# A minibinder against the C-terminal domain of a GreA/GreB protein

The surface this binder covers is a patch of hydrophobic side chains, contributed by strands, a short helix and nearby loops, with lysines at its rim and a leucine-bearing loop to one side. It belongs to a Bacteroidota protein containing the C-terminal domain of the GreA/GreB transcription elongation factors.

Target sequence: MATYTFQKLLLMKPILTNSDYKTIHSLLQNLPSRLKGKEVSLLQKEIKSAEIISDEAISEDIIQLNSRFEVQELLSGKFMNLQLVLPNQADLKQNRISILSPLGVALIGFRQGMTVEWTLPGGLKKLQIIRVEKPLRSTSTTETILK

The binder has 79 residues, arranged as three helices and a tail. Helix 3 lies across the patch, helix 2 meets the loop, and helix 1 touches the periphery.

Starting sequence: SLLEYLDEALLEYIEGTEEYAKEQEKAGDKKQAKRAREHAKYGEELYNKNKNGVYAKYSDTDIDLLILAIRPSGYPYVQ

Here is the predicted structure of the unmutated complex.
């Protein structure tokens, strides 16, 4: 079966901060209807079932908006470093992936150590979240220096 | 056939990103429109490389992961 459909652990729900939930919910509510797709529909369902935790209580090993993280494709052994961002911040050259991409939808709210699978025309792919870093804050250091 | 699948994904990425650029231009956000056009140009570069056989030597995993990163649900994922 050729597909980019992913499979998460059956009993796992994404874990989102209150602020990220609100941001993602607003993004999805304001999306033009022509952008309806399989991943958008899946993301809507996932955030509706998400476990909502305060921004202060969330573990740093959970992928959130702006998280930087490393994944390994387990069958090939290949590593990638990625950052999960809003669509308008996506940048393929810098490995910034949109939360609306198949990768983004699959990874948001997942904890370090978890695995996501796809069956693609080229075969099964298994991605494991190896390490999650603190989300980057886009403004604080640069603004201080340049003042 | 994997490289043909990459062709389809890149064309969708280019088209979606160009459409997003037009929407941003129409909305008056010229900075976003410019970024989106630059990303569409990068997508065209990748598409041309695929047509010229550059990706025949890449692993299936490299190609699959690129497809997963760019394959849209209708919204351009790269700006």
């Amino acid at each position: 079966m050729a597909t980019y459909t992913f499979q998460k652990l059956l009993l796992m729900k994404p874990i989102l901060t209150n602020s990220d939930y609100k941001t993602i919910h607003s993004l999805l509510q304001n999306l033009p209807s022509r952008l309806k797709g399989k991943e958008v529909s899946l993301l809507q369902k996932e955030i509706k079932s998400a476990e909502i935790i305060s921004d202060e209580a969330i573990s740093e090993d959970i992928i959130q908006l702006n998280s930087r993280f490393e994944v390994q494709e387990l069958l090939s052994g290949k590593f990638m470093n990625l950052q999960l961002v809003l669509p308008n911040q996506a940048d393929l050259k810098q490995n910034r992936i949109s939360i609306l991409s198949p990768l983004g939808v699959a990874l948001i709210g997942f904890r370090q150590g978890m695995t996501v699978e796809w069956t693609l025309p080229g075969g099964l792919k298994k991605l494991q979240i190896i390490r999650v870093e603190k989300p980057l804050r886009s403004t604080s250091t640069t603004e201080t220096i340049l003042k | 056939s994997l490289l043909e699948y990459l062709d389809e994904a890149l064309l969708e990425y280019i088209e979606g990103t160009e459409e997003y650029a037009k929407e941003q231009e129409k909305a008056g956000d010229k900075k976003q429109a410019k970024r989106a056009r630059e990303h569409a140009k990068y997508g065209e570069e990748l598409y041309n490389k695929n047509k010229n056989g550059v990706y025949a030597k890449y692993s299936d995993t490299d190609i699959d992961l690129l497809i997963l990163a760019i394959r849209p649900s209708g919204y351009p994922y790269v700006q």

All structures and binding effects here are computed, not measured. Each variant is made from, and compared with, the best design so far, called the reference.

## Helix 3 and the binder's tail

L65H brings a large predicted loss. In the reference, Leu65 on the binder's helix 3 rests against the target's Met80 and Leu127. The variant cannot be placed reliably, so the histidine's contacts are unknown, but a flat, polar ring is probably a poor substitute for leucine beside two greasy side chains.

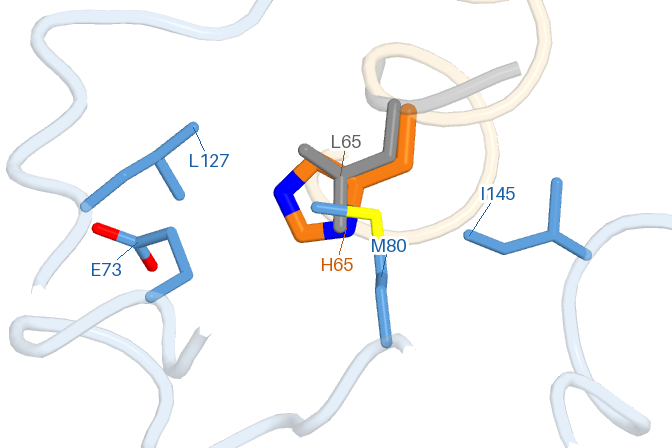
L65H near the target's Glu73, Met80 and Leu127, with the old side chain gray, the new one orange and target residues blue. Here and below, any dashes link polar atoms that lie close in one sampled model; only those that persist from model to model count as bonds in the text.

P76Y, in the tail, is expected to hurt badly. The binder's Pro76 has no lasting contact with the target, and the tyrosine variant has no dependable binding geometry, so contacts do not explain the result. Proline's restraint on the backbone may matter to the shape of the tail.

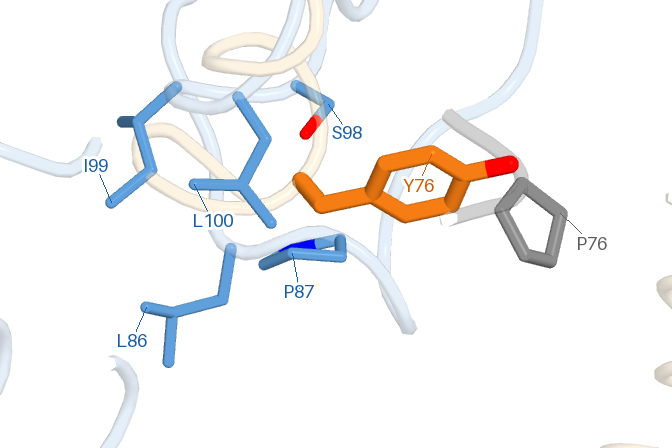
P76Y laid onto the reference pose, near the target's Leu86, Pro87 and Ile99.

With T61N/L65V, both on helix 3, the modelled interaction gets weaker. The binder's Thr61 normally lies against the target's Glu73, Ser76 and Lys125, one turn from the leucine that covers the target's Met80. Both replacements reduce nonpolar surface, but the variant's placement is uncertain and this comparison cannot divide the blame.

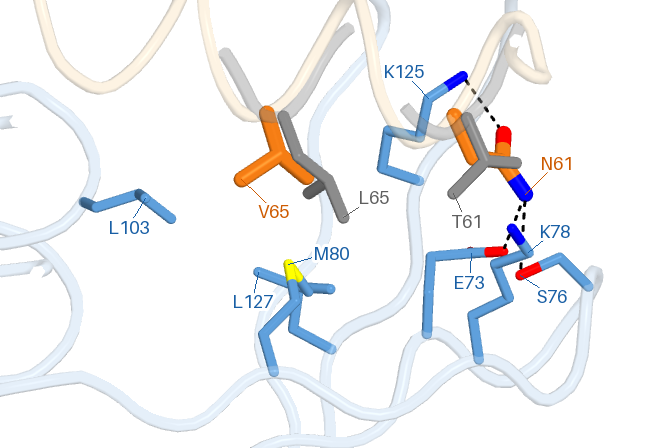
T61N/L65V with the target's Glu73, Ser76, Met80, Lys125 and Leu127.

## The edge of helix 1

E19G leaves predicted binding about unchanged. The binder's Glu19 leans on the target's Arg34 and forms a salt bridge with it, whereas glycine keeps no regular contact. The binder also loses a hydrogen bond from Gln32 to the backbone of target Asn88, and the contact of Arg71 with target Pro102. The salt bridge seems to contribute little, as is common where water competes for both charges. The starting design remains the reference.

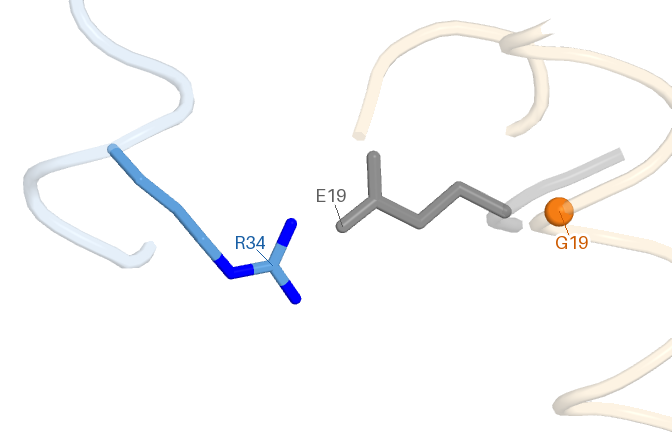
E19G opposite the target's Arg34.

## The tail and the polar start of helix 3

S73K/G74R makes the modelled interaction much weaker. The binder's Ser73 only grazes the target's Leu35, Gly37, Glu39, Val40 and Leu100, and its Gly74 just brushes that same Leu35. No trustworthy arrangement emerges for the variant. Two long, positive side chains may be hard to accommodate where the tail had very small residues.

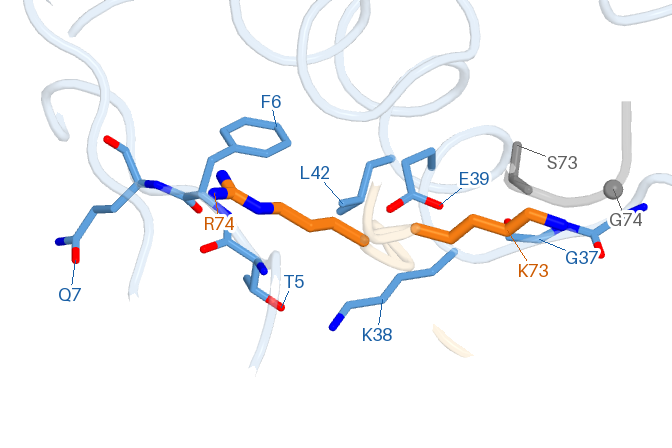
S73K/G74R laid onto the reference pose, near the target's Phe6, Lys36, Lys38 and Glu39.

Further along the tail, Y77R gives a predicted loss. The binder's Tyr77 has no consistent partner on the target, and the arginine variant cannot be positioned with confidence. The contacts offer no explanation here.

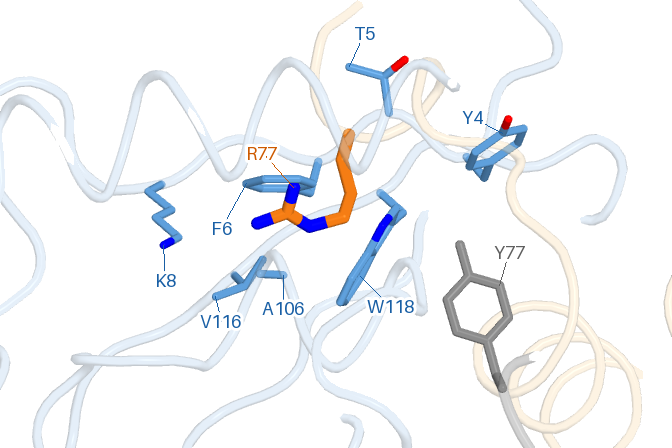
Y77R laid onto the reference pose, near the target's Tyr4, Phe6, Lys8 and Trp118.

S73M is expected to hurt. It exchanges the binder's lightly touching serine for a long, uncharged side chain whose contacts cannot be established. Since no charge is added, the likelier costs are extra bulk or the missing hydroxyl.

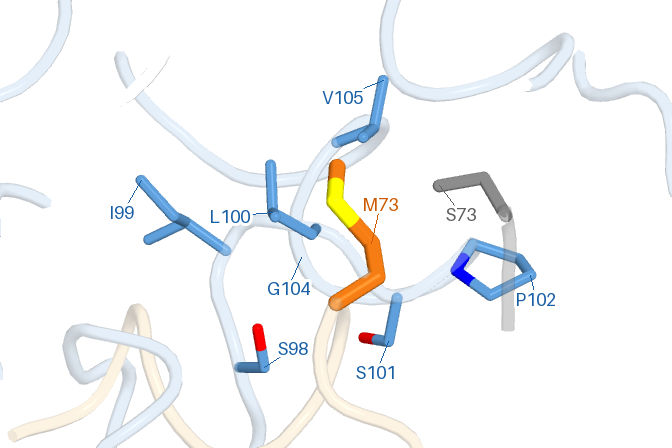
S73M laid onto the reference pose, near the target's Ser98, Leu100, Ser101 and Pro102.

On helix 3, D64N weakens the modelled interaction. The binder's Asp64 sits against the target's Leu120 and Lys125 and forms a salt bridge with the lysine. Asparagine has nearly the same shape without the charge, which suggests that this ion pair matters, although the variant's pose is too uncertain to confirm it.

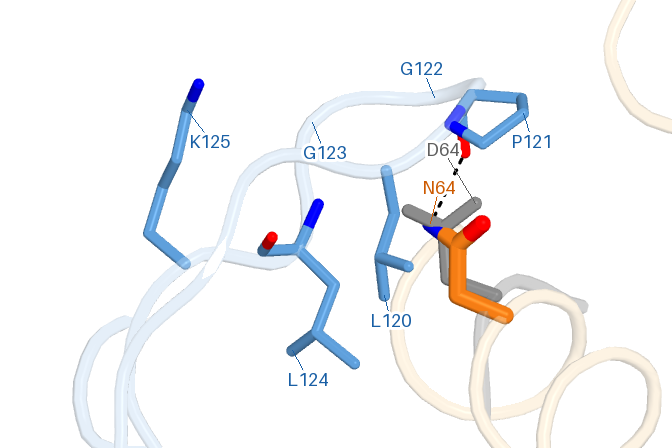
D64N beside the target's stretch from Leu120 to Lys125.

S73K alone produces a large predicted loss. The faint contacts of the binder's Ser73 give way to a complex with no well-defined geometry. Lysine is therefore enough to do the kind of damage seen with S73K/G74R. Taken with the methionine result, this suggests that long side chains suit the position poorly and that positive charge adds to the cost.

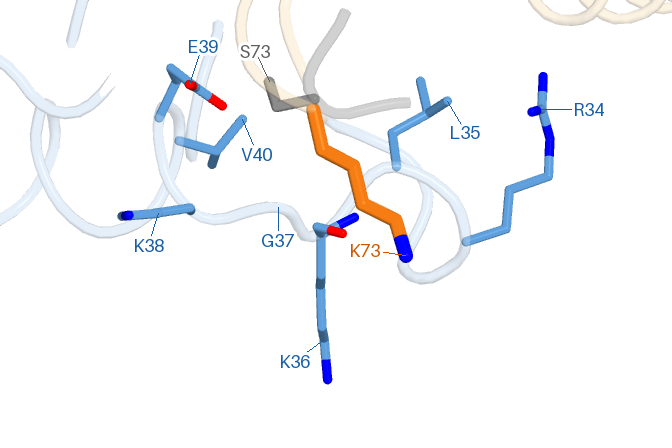
S73K laid onto the reference pose, beside the target's stretch from Arg34 to Val40.

T61D is expected to hurt severely. The binder's Thr61 touches the target's Glu73 as well as its Ser76 and Lys125, so an aspartate would bring negative charge close to an existing carboxylate. Repulsion and loss of threonine's methyl group are plausible causes, though there is no reliable pose to check them against.

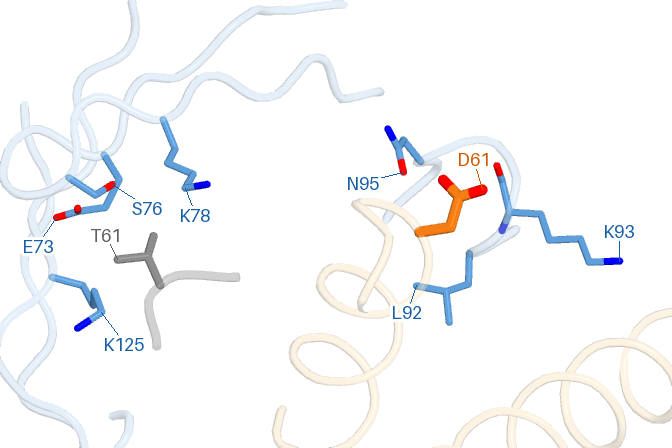
T61D laid onto the reference pose, with the target's Glu73, Ser76, Lys78 and Lys125.

## The middle of helix 3

A69Q yields a predicted gain. The binder's Ala69 skims the target's Ile97, Ser101 and Leu103. With glutamine the binder shifts, and this position lightly touches the target's Met80, Leu82, Leu92 and Asn95 instead. Packing is lost between binder Glu19 and target Arg34, binder Leu65 and target Leu127, and binder Leu68 and target Tyr4. A larger residue may seat the helix better, but the contacts do not clearly account for the gain. This variant becomes the reference.

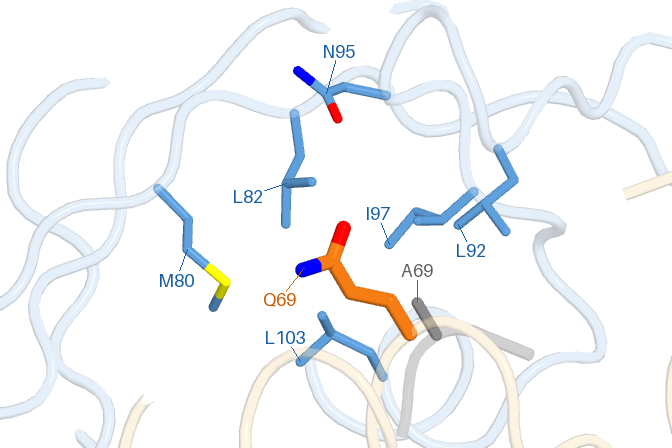
A69Q among the target's Met80, Leu82, Leu92, Asn95, Ile97 and Leu103.

## Charged positions on helices 2 and 3

With D60K, the modelled interaction gets weaker. The binder's Asp60 scarcely reaches the target's Gly122, while lysine settles against it and the pose moves. The closer contact evidently does not pay, perhaps because positive charge is unwelcome on the end of helix 3 that faces the target's lysines.

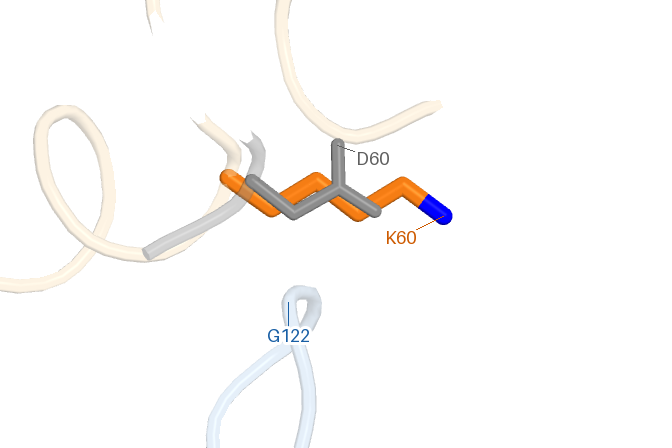
D60K next to the target's Gly122.

K49E, on helix 2, comes out as a predicted loss. Neither side chain maintains contact with the target. Elsewhere, binder His39 gains a hydrogen bond to the backbone of target Ala90, binder Leu65 recovers target Leu127, and binder Gln32 loses its bond to the backbone of target Asn88. These mixed changes leave the cause unclear.

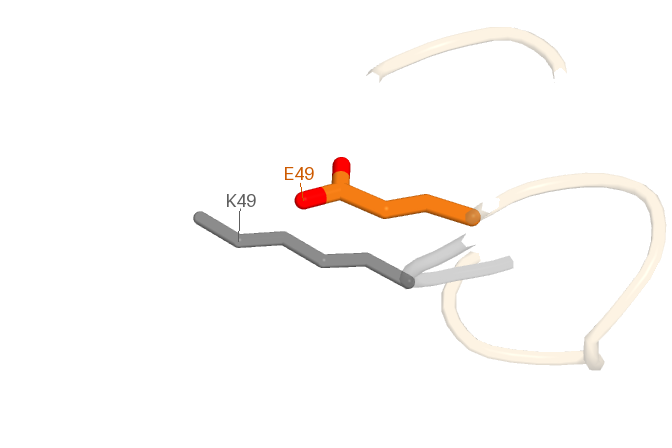
K49E, with no target residue close enough to be drawn.

Lengthening an acidic side chain with D62E is expected to hurt. Both aspartate and glutamate lie against the target's Lys78 and form a salt bridge with it. The binder's Leu65, Leu66 and Leu68 pick up the target's Leu127, Leu92 and Pro102, respectively, while its Tyr13 leaves target Leu92. The extra methylene may alter how the helix sits, but the contacts give no obvious reason for a net loss.

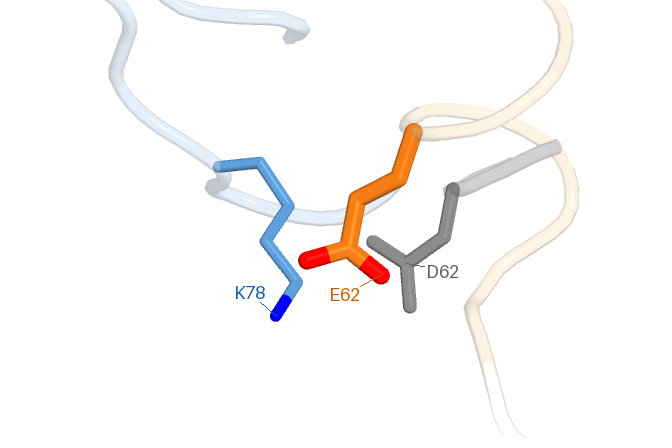
D62E with the target's Lys78.

## The hydrophobic patch and its neighboring strand

I70K/Q79R carries a large predicted loss. The binder's Ile70 rests on the target's Leu92, while its terminal Gln79 only brushes the target's Ser98 and Ser101. The variant finds no convincing placement. Putting a charge into a hydrophobic contact is the natural suspect, but neither replacement is tested alone.

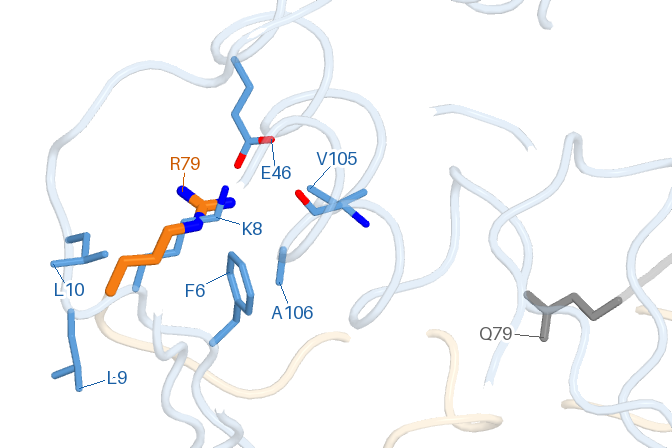
Q79R from I70K/Q79R, laid onto the reference pose near the target's Phe6, Lys8, Leu10 and Glu46.

L65V by itself weakens the modelled interaction. In the current reference the binder's Leu65 touches the target's Glu73 and Met80. Valine keeps only the methionine, although binder Arg71 gains contact with target Pro102. Valine is shorter and less comfortable in a helix, so alongside the histidine result this suggests that leucine's reach and shape matter as well as its hydrophobicity.

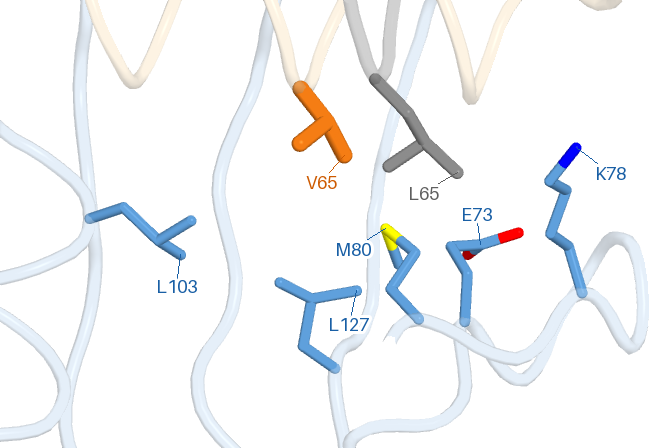
L65V with the target's Glu73, Lys78, Met80, Leu103 and Leu127.

N50H/Q69I is expected to help. Where the binder's Gln69 makes only glancing contacts, isoleucine fits against the target's Leu92 and Ile97, and binder Asp64 adds a contact with target Pro121. Position 50, on helix 2, has no persistent target contact before or after. Better hydrophobic packing at position 69 is an attractive explanation, but the two replacements are not separated. Both carry forward into the new reference.

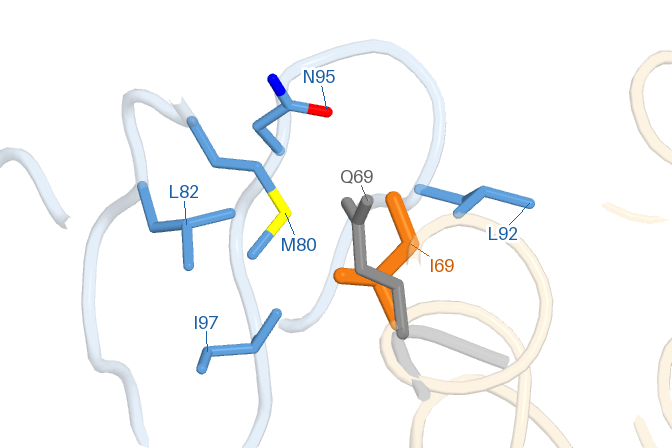
Q69I from N50H/Q69I, among the target's Met80, Leu82, Leu92, Asn95 and Ile97.

With P72S, at the end of helix 3, the modelled interaction gets much stronger. The binder's Pro72 has no stable contact with the target. Serine lies against target Ile97, makes a backbone-to-backbone hydrogen bond with target Ser98, and adds a backbone hydrogen bond to target Ser101. Proline lacks an amide hydrogen and restricts the chain, so removing it plausibly frees this segment to pair with the target's strand.

The surrounding packing adjusts as well. Binder Ile69 leaves the target's Leu92 and Ile97 for its Met80, binder Leu46 reaches target Leu92, and binder Leu65 gains target Glu73. The replacement is kept.

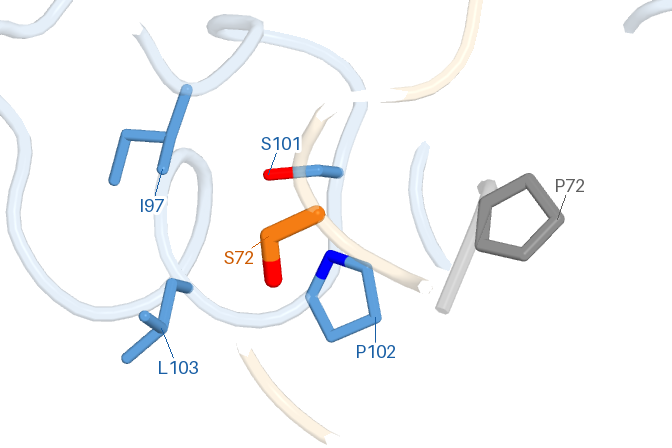
P72S with the previous binder laid onto the new pose, near the target's Ile97, Ser101, Pro102 and Leu103.

## The interface as a whole

The best design is this last variant, which differs from the start by N50H/A69I/P72S and shows a large predicted gain over it. Its interface is modelled with confidence.

Final sequence: SLLEYLDEALLEYIEGTEEYAKEQEKAGDKKQAKRAREHAKYGEELYNKHKNGVYAKYSDTDIDLLILIIRSSGYPYVQ

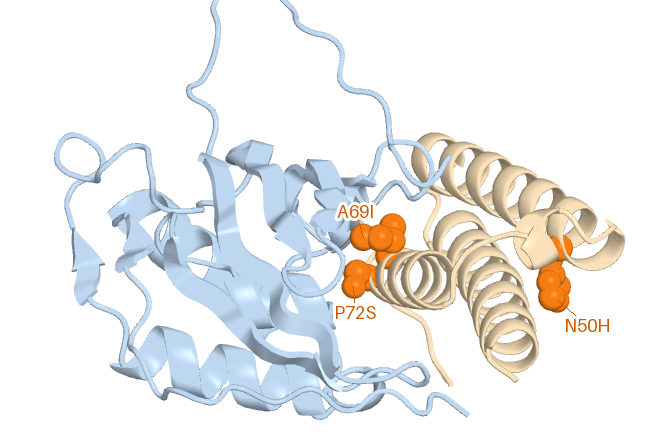
The final complex, with the target pale blue, the binder pale orange and the side chains of N50H/A69I/P72S as orange spheres.

The predictions favor a helix that presents substantial aliphatic side chains to the hydrophobic patch. Binder Leu65 covers the target's Glu73 and Met80, binder Leu68 meets the target's Leu103, Trp118 and Leu120, and binder Ile69 lies on the target's Met80 and Leu82. Alongside, the target's Leu92 is surrounded by the binder's Tyr13, Tyr42, Leu46, Ile70 and Ser73, while the binder's Gln32 and Arg35 hydrogen-bond to the backbone around target Asn88. Apart from positions 65, 69 and 73, these are not varied individually, so their roles are inferred from the structure.

At the start of helix 3, the favored residues are threonine at 61 and aspartates at 60, 62 and 64, the last two paired with the target's Lys78 and Lys125. At its other end, serine at 72 is much preferred to proline, probably because its backbone can bond to the target's strand. The salt bridge from binder Glu19 appears dispensable.

The predictions argue against a shorter or polar residue at binder position 65, aspartate at 61, lengthening Asp62, neutralizing Asp64, and reversing the charge at 49 or 60. They also favor keeping Ile70, though it is changed only as part of a pair. In the tail, at least while proline occupies position 72, they favor retaining Pro76 and Tyr77 and keeping a small serine at 73 over a long side chain, especially lysine.